The target was YtxJ, a bacillithiol system protein from Robiginitalea, and the sequence used may represent just one of its domains. The site of interest was a patch of helices and neighboring loops.

Target sequence: MKLGSLFKSGRGDKPVFPWKPLNQEEQLEQLLQDSADRPQVVFKHSTRCGISSMMLRRFENIWINEEGADFYYLDLISFRGLSAMIADKSGVRHESPQVLIFENGQVKAVASHSAIGELSL

Starting binder, an 86-residue helical minibinder: GEEEELSQEELEEEAREQVEKHREFVESLKERGLRTEIKKEFAREAKAQAKNLKAAYRKLPDSENKKRFLRSLSKIINEAEKLISQ

Here is the predicted structure of the unmutated complex.
């Protein structure tokens, strides 16, 4: 059975959003360091969840012109260990979908579920 | 990602996660601070997705977990409908 493919968003071509895939431990350390100079935004995305896909699309539309931050997406299906590390290092309970904004090595803002639509720098 | 094939156990774990995420999302719509029209818009989307999940999960082999998923999705649909209506 291929239930996973039933949950892919109704895909067409999407606007090119400047996502950096977050898939390695050292990237997490680097983004925390970089957050001293520029906000680092991490979008935790479940690629097989329609709710997560809906919120990702809304986030992309709202933030497409933001040039003052770096944007990472974390594929929660593929990289559960990184999600656990983020929760451990940030003290923020894992939720999905969830966005964290890091500044100066610390969590400045968190939004989960529908609150992602109201998030700003 | 595409998967070539998932076992029933894997499909049920995925279904459990999907049901939980939809339940949490609908609960989040009850938070103070969302404008009514935005809340209703999100509730309509969540209802539509929960209905699609019900249709998909009806195709799972029969199990106690399948019954639980379908019941939970019915509750989610009902809660979303309450938000849409008032």
């Amino acid at each position: 059975m291929k239930l996973g493919s039933l949950f892919k968003s109704g895909r067409g071509d999407k606007p090119v959003f400047p996502w950096k895939p977050l898939n390695q431990e050292e990237q997490l350390e680097q983004l925390l360091q970089d957050s001293a100079d520029r906000p680092q935004v991490v979008f935790k995305h479940s690629t097989r969840c329609g709710i997560s896909s809906m919120m990702l699309r809304r986030f992309e539309n709202i933030w497409i012109n933001e040039e003052g931050a770096d944007f990472y997406y974390l594929d929660l299906i593929s990289f559960r260990g990184l999600s656990a590390m983020i929760a451990d290092k940030s003290g923020v309970r894992h939720e999905s979908p969830q966005v964290l904004i890091f500044e100066n090595g610390q969590v400045k803002a968190v939004a989960s579920h529908s609150a992602i639509g109201e998030l700003s720098l | 990602g595409e998967e070539e094939e998932l076992s029933q156990e894997e499909l049920e774990e995925e279904a459990r996660e999907q049901v939980e995420k939809h339940r949490e999302f609908v609960e989040s719509l009850k938070e103070r601070g969302l404008r009514t029209e935005i809340k209703k818009e999100f509730a309509r989307e969540a209802k539509a997705q929960a209905k699609n999940l019900k249709a998909a999960y009806r195709k799972l082999p029969d199990s106690e977990n399948k019954k639980r998923f379908l019941r939970s999705l019915s509750k989610i649909i009902n809660e979303a409908e309450k938000l849409i209506s008032q």

The helical part of the site comprised G50, I51, M54, M55, R57, R58, S114, G117 and E118, and the loops supplied S46, R48, C49, E95, S96 and H113. All structures and outcomes here were computed, so each verdict reflects a modelled interface and not a laboratory measurement.

Each variant was made from and compared with the parent, the best design up to that point. The first parent was the starting binder, which could not be placed reliably on the target.

## Variant 1: positions 25 and 59

F to Y at position 25, in the binder's first helix, and K to W at position 59, in its second, gave weaker predicted binding. The mutations added a hydroxyl and exchanged a positive charge for a large ring, but no dependable complex emerged to explain the loss.

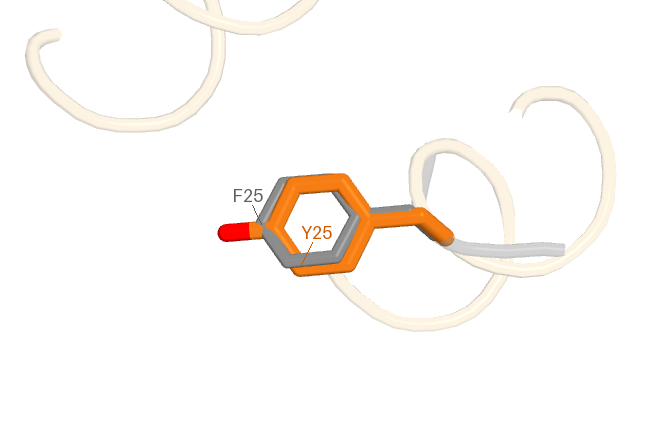
F to Y at position 25, with the parent laid onto the variant's pose and no target residue in range; in close-ups, old side chains are gray, new ones orange and target residues blue. The close-ups each come from a single predicted structure, whose polar contacts are dashed; the text counts only contacts that most of the models share.

## Variant 2: position 78

N to S at position 78 left predicted binding unchanged. One small polar residue replaced another in the third helix, and the binder's placement remained uncertain. The mutation was not kept.

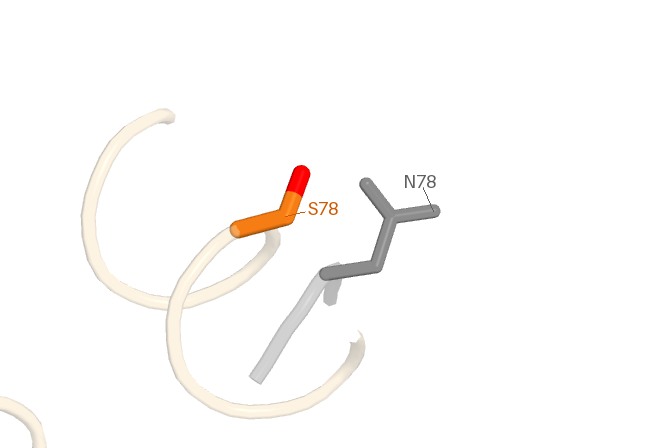
N to S at position 78, with no target residue close enough to draw.

## Variant 3: positions 14 and 25

E to A at position 14 with F to I at position 25 was computed to be unfavorable. The first helix lost an acid and an aromatic ring, and without a credible pose neither could be singled out.

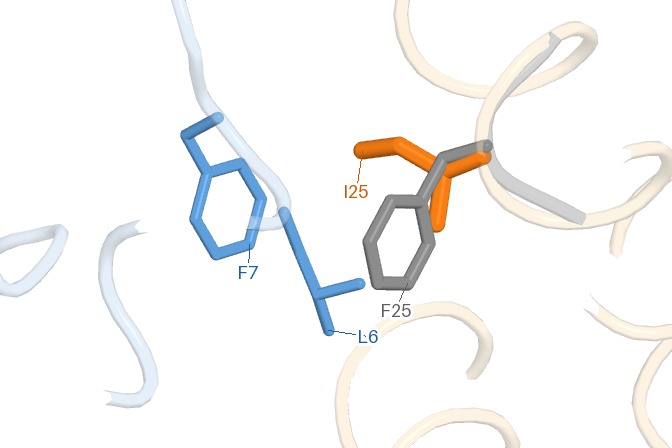
F to I at position 25 near target L6 and F7, with the parent laid onto the variant's pose.

## Variant 4: positions 24 and 60

With E to T at position 24 and L to Q at position 60, predicted affinity stayed about level. Removing a first-helix charge and making a loop residue polar did not settle the binder on the target, and both mutations were dropped.

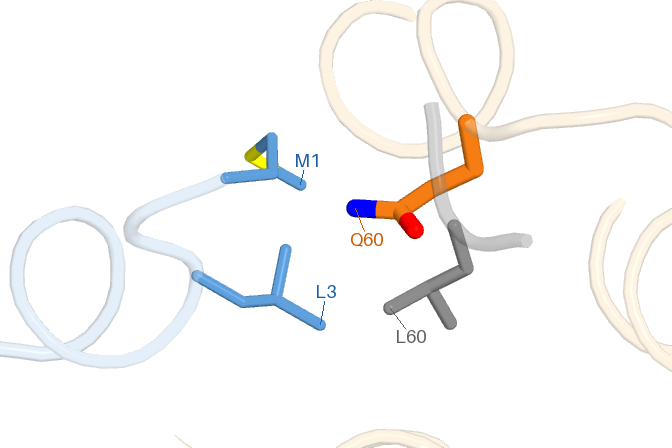
L to Q at position 60, with target M1 and L3.

## Variant 5: positions 3 and 25

E to Q at position 3, in the N-terminal loop, and F to Y at position 25 produced a predicted loss. Tyrosine had now appeared in two weaker variants, although no trustworthy contacts showed why.

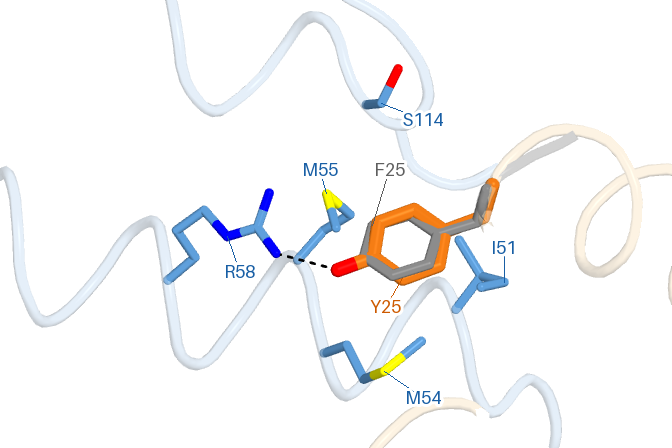
F to Y at position 25 near target I51, M54, M55, R58 and S114, with the parent laid onto the variant's pose.

## Variant 6: position 29

L to K at position 29 reduced predicted binding. A charge in place of leucine may have disturbed a nonpolar face of the first helix, but the pose was too uncertain to confirm this.

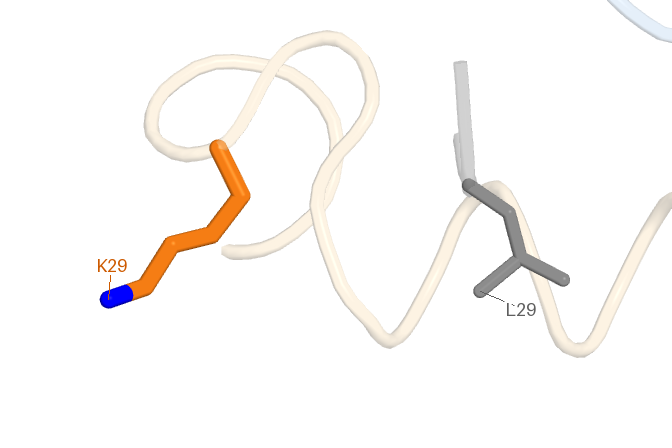
L to K at position 29, with the parent laid onto the variant's pose and no target residue nearby.

## Variant 7: positions 2 and 18

Predicted affinity fell with E to W at position 2 and Q to M at position 18. Extra nonpolar surface in the N-terminal loop and first helix yielded no well-defined interface, leaving the decline unexplained.

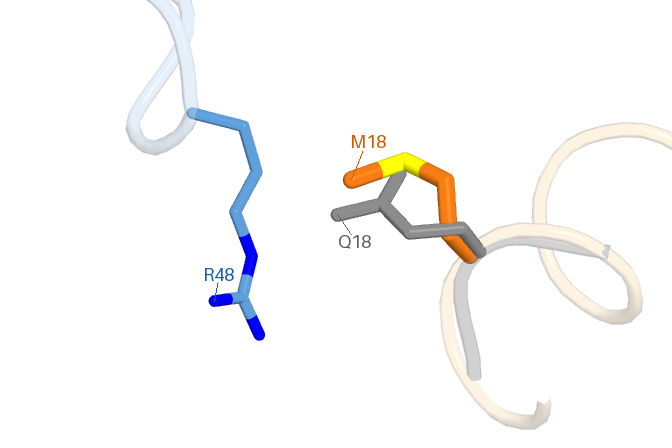
Q to M at position 18 near target R48, with the parent laid onto the variant's pose.

## Variant 8: positions 6 and 25

L to I at position 6, in the N-terminal loop, and F to H at position 25 weakened predicted binding. Histidine offered a smaller, more polar ring than phenylalanine, but the complex was again unresolved.

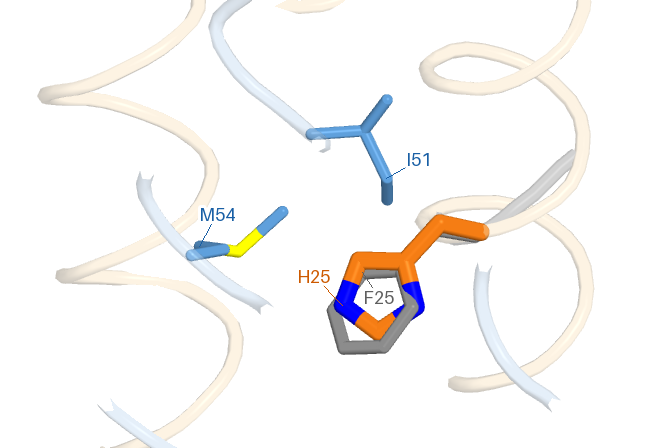
F to H at position 25 near target I51 and M54, with the parent laid onto the variant's pose.

## Variant 9: positions 1 and 53

G to W at position 1 and L to W at position 53 were computed to be unfavorable together. Bulky rings at the N terminus and in the second helix failed to anchor the binder, and their separate effects were unknown.

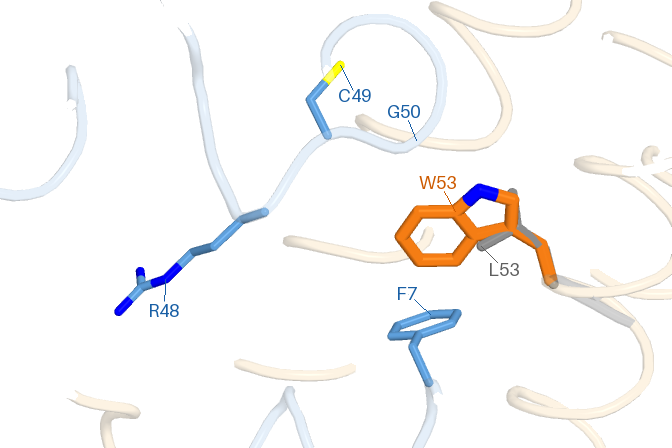
L to W at position 53 near target F7, R48, C49 and G50, with the parent laid onto the variant's pose.

## Variant 10: positions 2 and 25

E to K at position 2, a charge reversal near the N terminus, combined with F to Y at position 25 for a predicted loss. No reliable pose appeared. Every replacement of the binder's F25 had accompanied a decline, suggesting that phenylalanine suited the position, though a second mutation was always present.

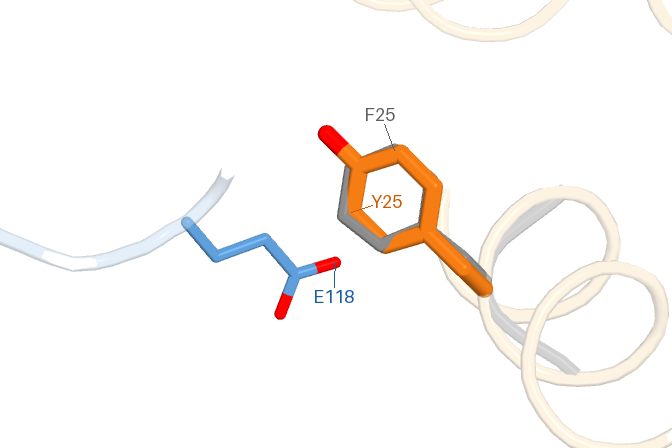
F to Y at position 25 near target E118, with the parent laid onto the variant's pose.

## Variant 11: position 24

E to H at position 24 lowered predicted affinity. The binder still had no settled placement, so contacts could not explain the result. Loss of the acid was not an obvious cause, since the threonine variant had held level. The starting binder remained the parent.

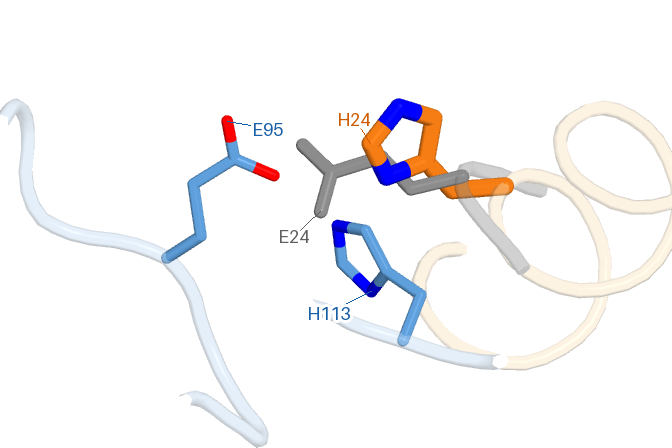
E to H at position 24, with target E95 and H113.

## Variant 12: positions 42 and 49

F to L at position 42 and Q to I at position 49 improved predicted binding. For the first time, the complex was modelled with confidence. Both residues lay in the binder's second helix, where L42 rested against target R58 and I49 against target M54.

Aliphatic side chains suit methionine and the hydrocarbon stem of arginine, so the pair plausibly supplied a better-fitting nonpolar face. Their contributions could not be separated, and both passed into the new parent.

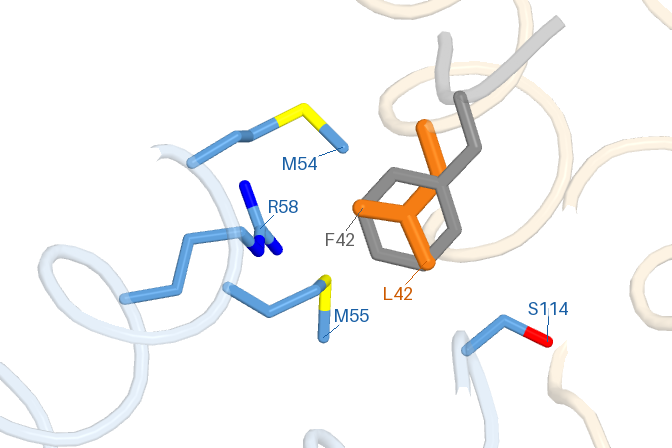
F to L at position 42, with target M54, M55, R58 and S114.

## Variant 13: position 35

R to D at position 35 was computed to be unfavorable. In the parent, this loop arginine had only grazed target E118, yet with aspartate the pose became unreliable. Replacing a positive charge with a negative one beside a glutamate probably turned attraction into repulsion. R35 was retained.

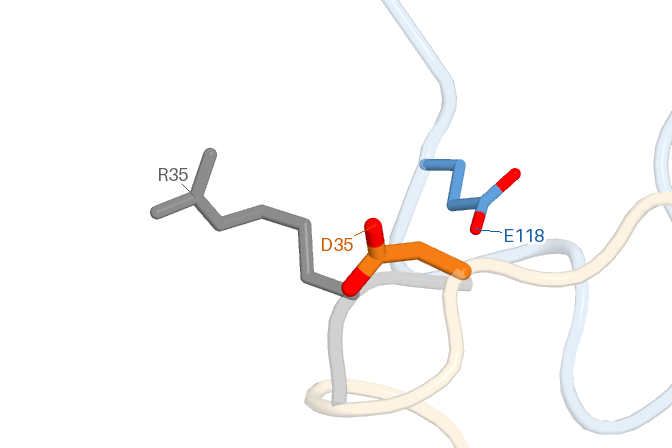
R to D at position 35, with target E118.

## Variant 14: position 49

Predicted binding was weaker after I to E at position 49. The isoleucine had lain against target M54, and the glutamate variant lost its defined pose. A carboxylate is costly to bury against methionine. Together with the uncertain pose of the glutamine-bearing starting binder, this suggested a need for a nonpolar residue, and I49 stayed.

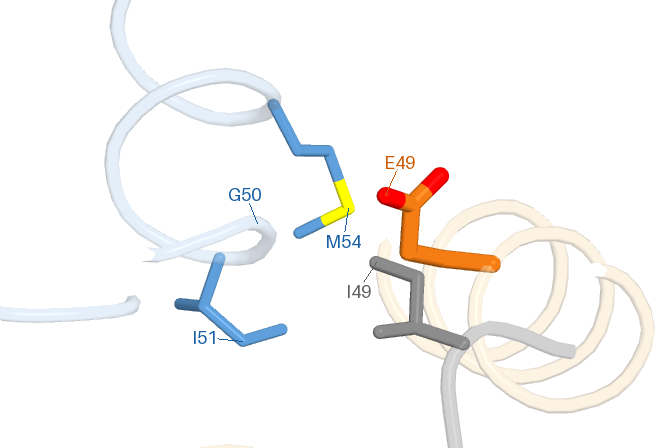
I to E at position 49, with target G50, I51 and M54.

## Variant 15: positions 24 and 58

E to K at position 24 with R to S at position 58 left predicted binding essentially unchanged. The parent's E24 had merely brushed target H113, whereas K24 lay against that ring and formed a salt bridge with target E95. Binder position 58, in the second helix, had no lasting contact with the target as either residue.

The new ion pair thus brought no net gain, either because it was worth little or because the serine offset it. The parent was kept.

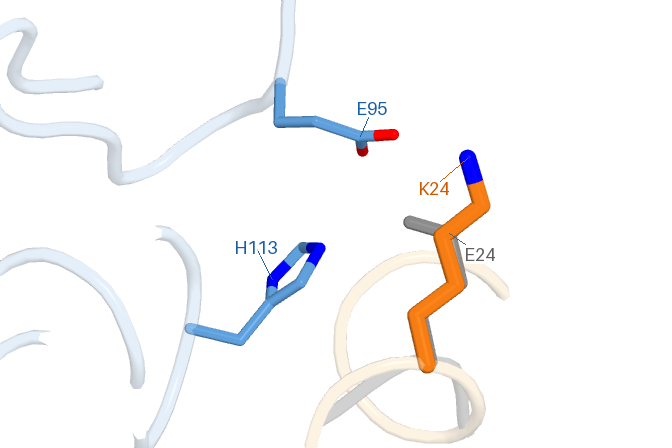
E to K at position 24, with target E95 and H113.

## Variant 16: positions 24 and 32

E to K at position 24 with R to S at position 32 gave a predicted gain. K24 again paired with target E95 and leaned on H113. In the loop after the first helix, R32 had made no persistent target contact, while S32 lightly met target S114 and E118.

The interface also shifted. Binder L29 gained a backbone hydrogen bond to target S114, and binder L34 came against target G117. Meanwhile, binder E14 lost its salt bridge to target R48, and binder K21 lost its hydrogen bond to S46 and its contact with C49.

The contrast with the previous variant suggested that the smaller serine let the loop settle closer, although it was never tested without K24. Both mutations were carried forward.

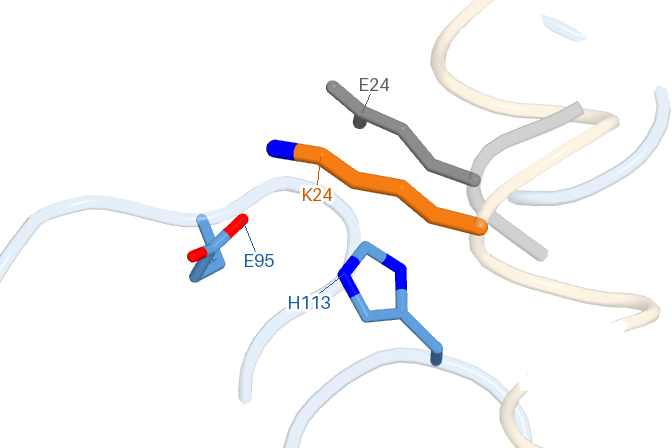
E to K at position 24, with target E95 and H113.

## Variant 17: position 34

L to Y at position 34 made predicted binding much stronger. The loop leucine had contacted target G117 and E118. Tyrosine kept those contacts, extended them to S114, and hydrogen-bonded to the backbone of S114 and G117.

Glycine leaves the main chain exposed, which likely let the flat ring approach closely and gave the hydroxyl accessible partners. The gain came despite the loss of a salt bridge between binder E41 and target R58, and this variant became the parent.

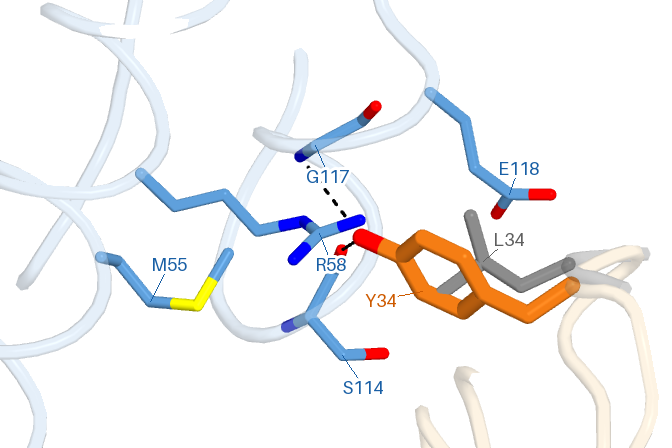
L to Y at position 34, with target M55, R58, S114, G117 and E118.

## Variant 18: position 22

With H to E at position 22, predicted affinity fell sharply. The histidine, in the first helix, had rested on target I51, and without it the binder could no longer be placed with confidence. Glutamate probably both removed a useful ring surface and put a charge against a hydrophobic side chain. H22 was kept.

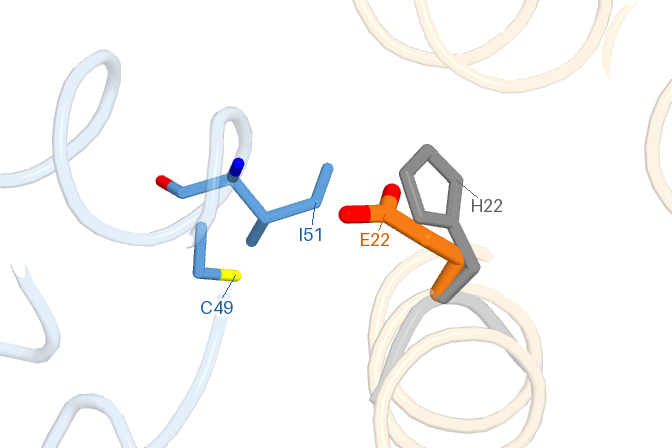
H to E at position 22 near target C49 and I51, with the variant laid onto the parent's pose.

## What the predictions favored

Variant 17 was the best design overall, with a confidently modelled interface and far stronger predicted binding than the starting binder. It carried the new residues K24, S32, Y34, L42 and I49.

Final binder: GEEEELSQEELEEEAREQVEKHRKFVESLKESGYRTEIKKELAREAKAIAKNLKAAYRKLPDSENKKRFLRSLSKIINEAEKLISQ

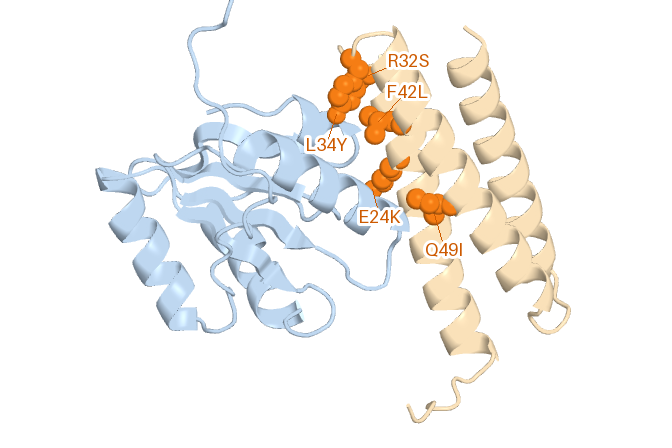
The final complex, with the target pale blue, the binder pale orange and side chains that differ from the start as orange spheres.

The predictions favored nonpolar or ring-shaped side chains over the target's hydrophobic center. Binder F25 lay across target I51, M54, M55, H113 and S114, while binder H22 covered I51. Binder I49, first seen against M54, ended up against G50 and I51. L42 was no longer among the main contacts.

Beside this center, the target's S114 to E118 stretch suited close approach and hydrogen bonding. Binder Y34, an aromatic ring with a hydroxyl, gave the clearest single gain. Binder S28 and the backbone of L29 bonded to target S114, and the backbone of binder G33 to target E118.

Polar residues completed the rim. Binder Q18 bonded to the backbone of target R48 and touched C49, binder K21 rested on target S96, and binder K24 and E45 formed salt bridges with target E95 and R57, although neither bridge was shown to help by itself.

The predictions argued against acids at binder positions 22 and 49, facing hydrophobic surface, and at position 35, near target E118. On weaker evidence from uncertain poses, they also favored keeping F25 and avoiding lysine at position 29.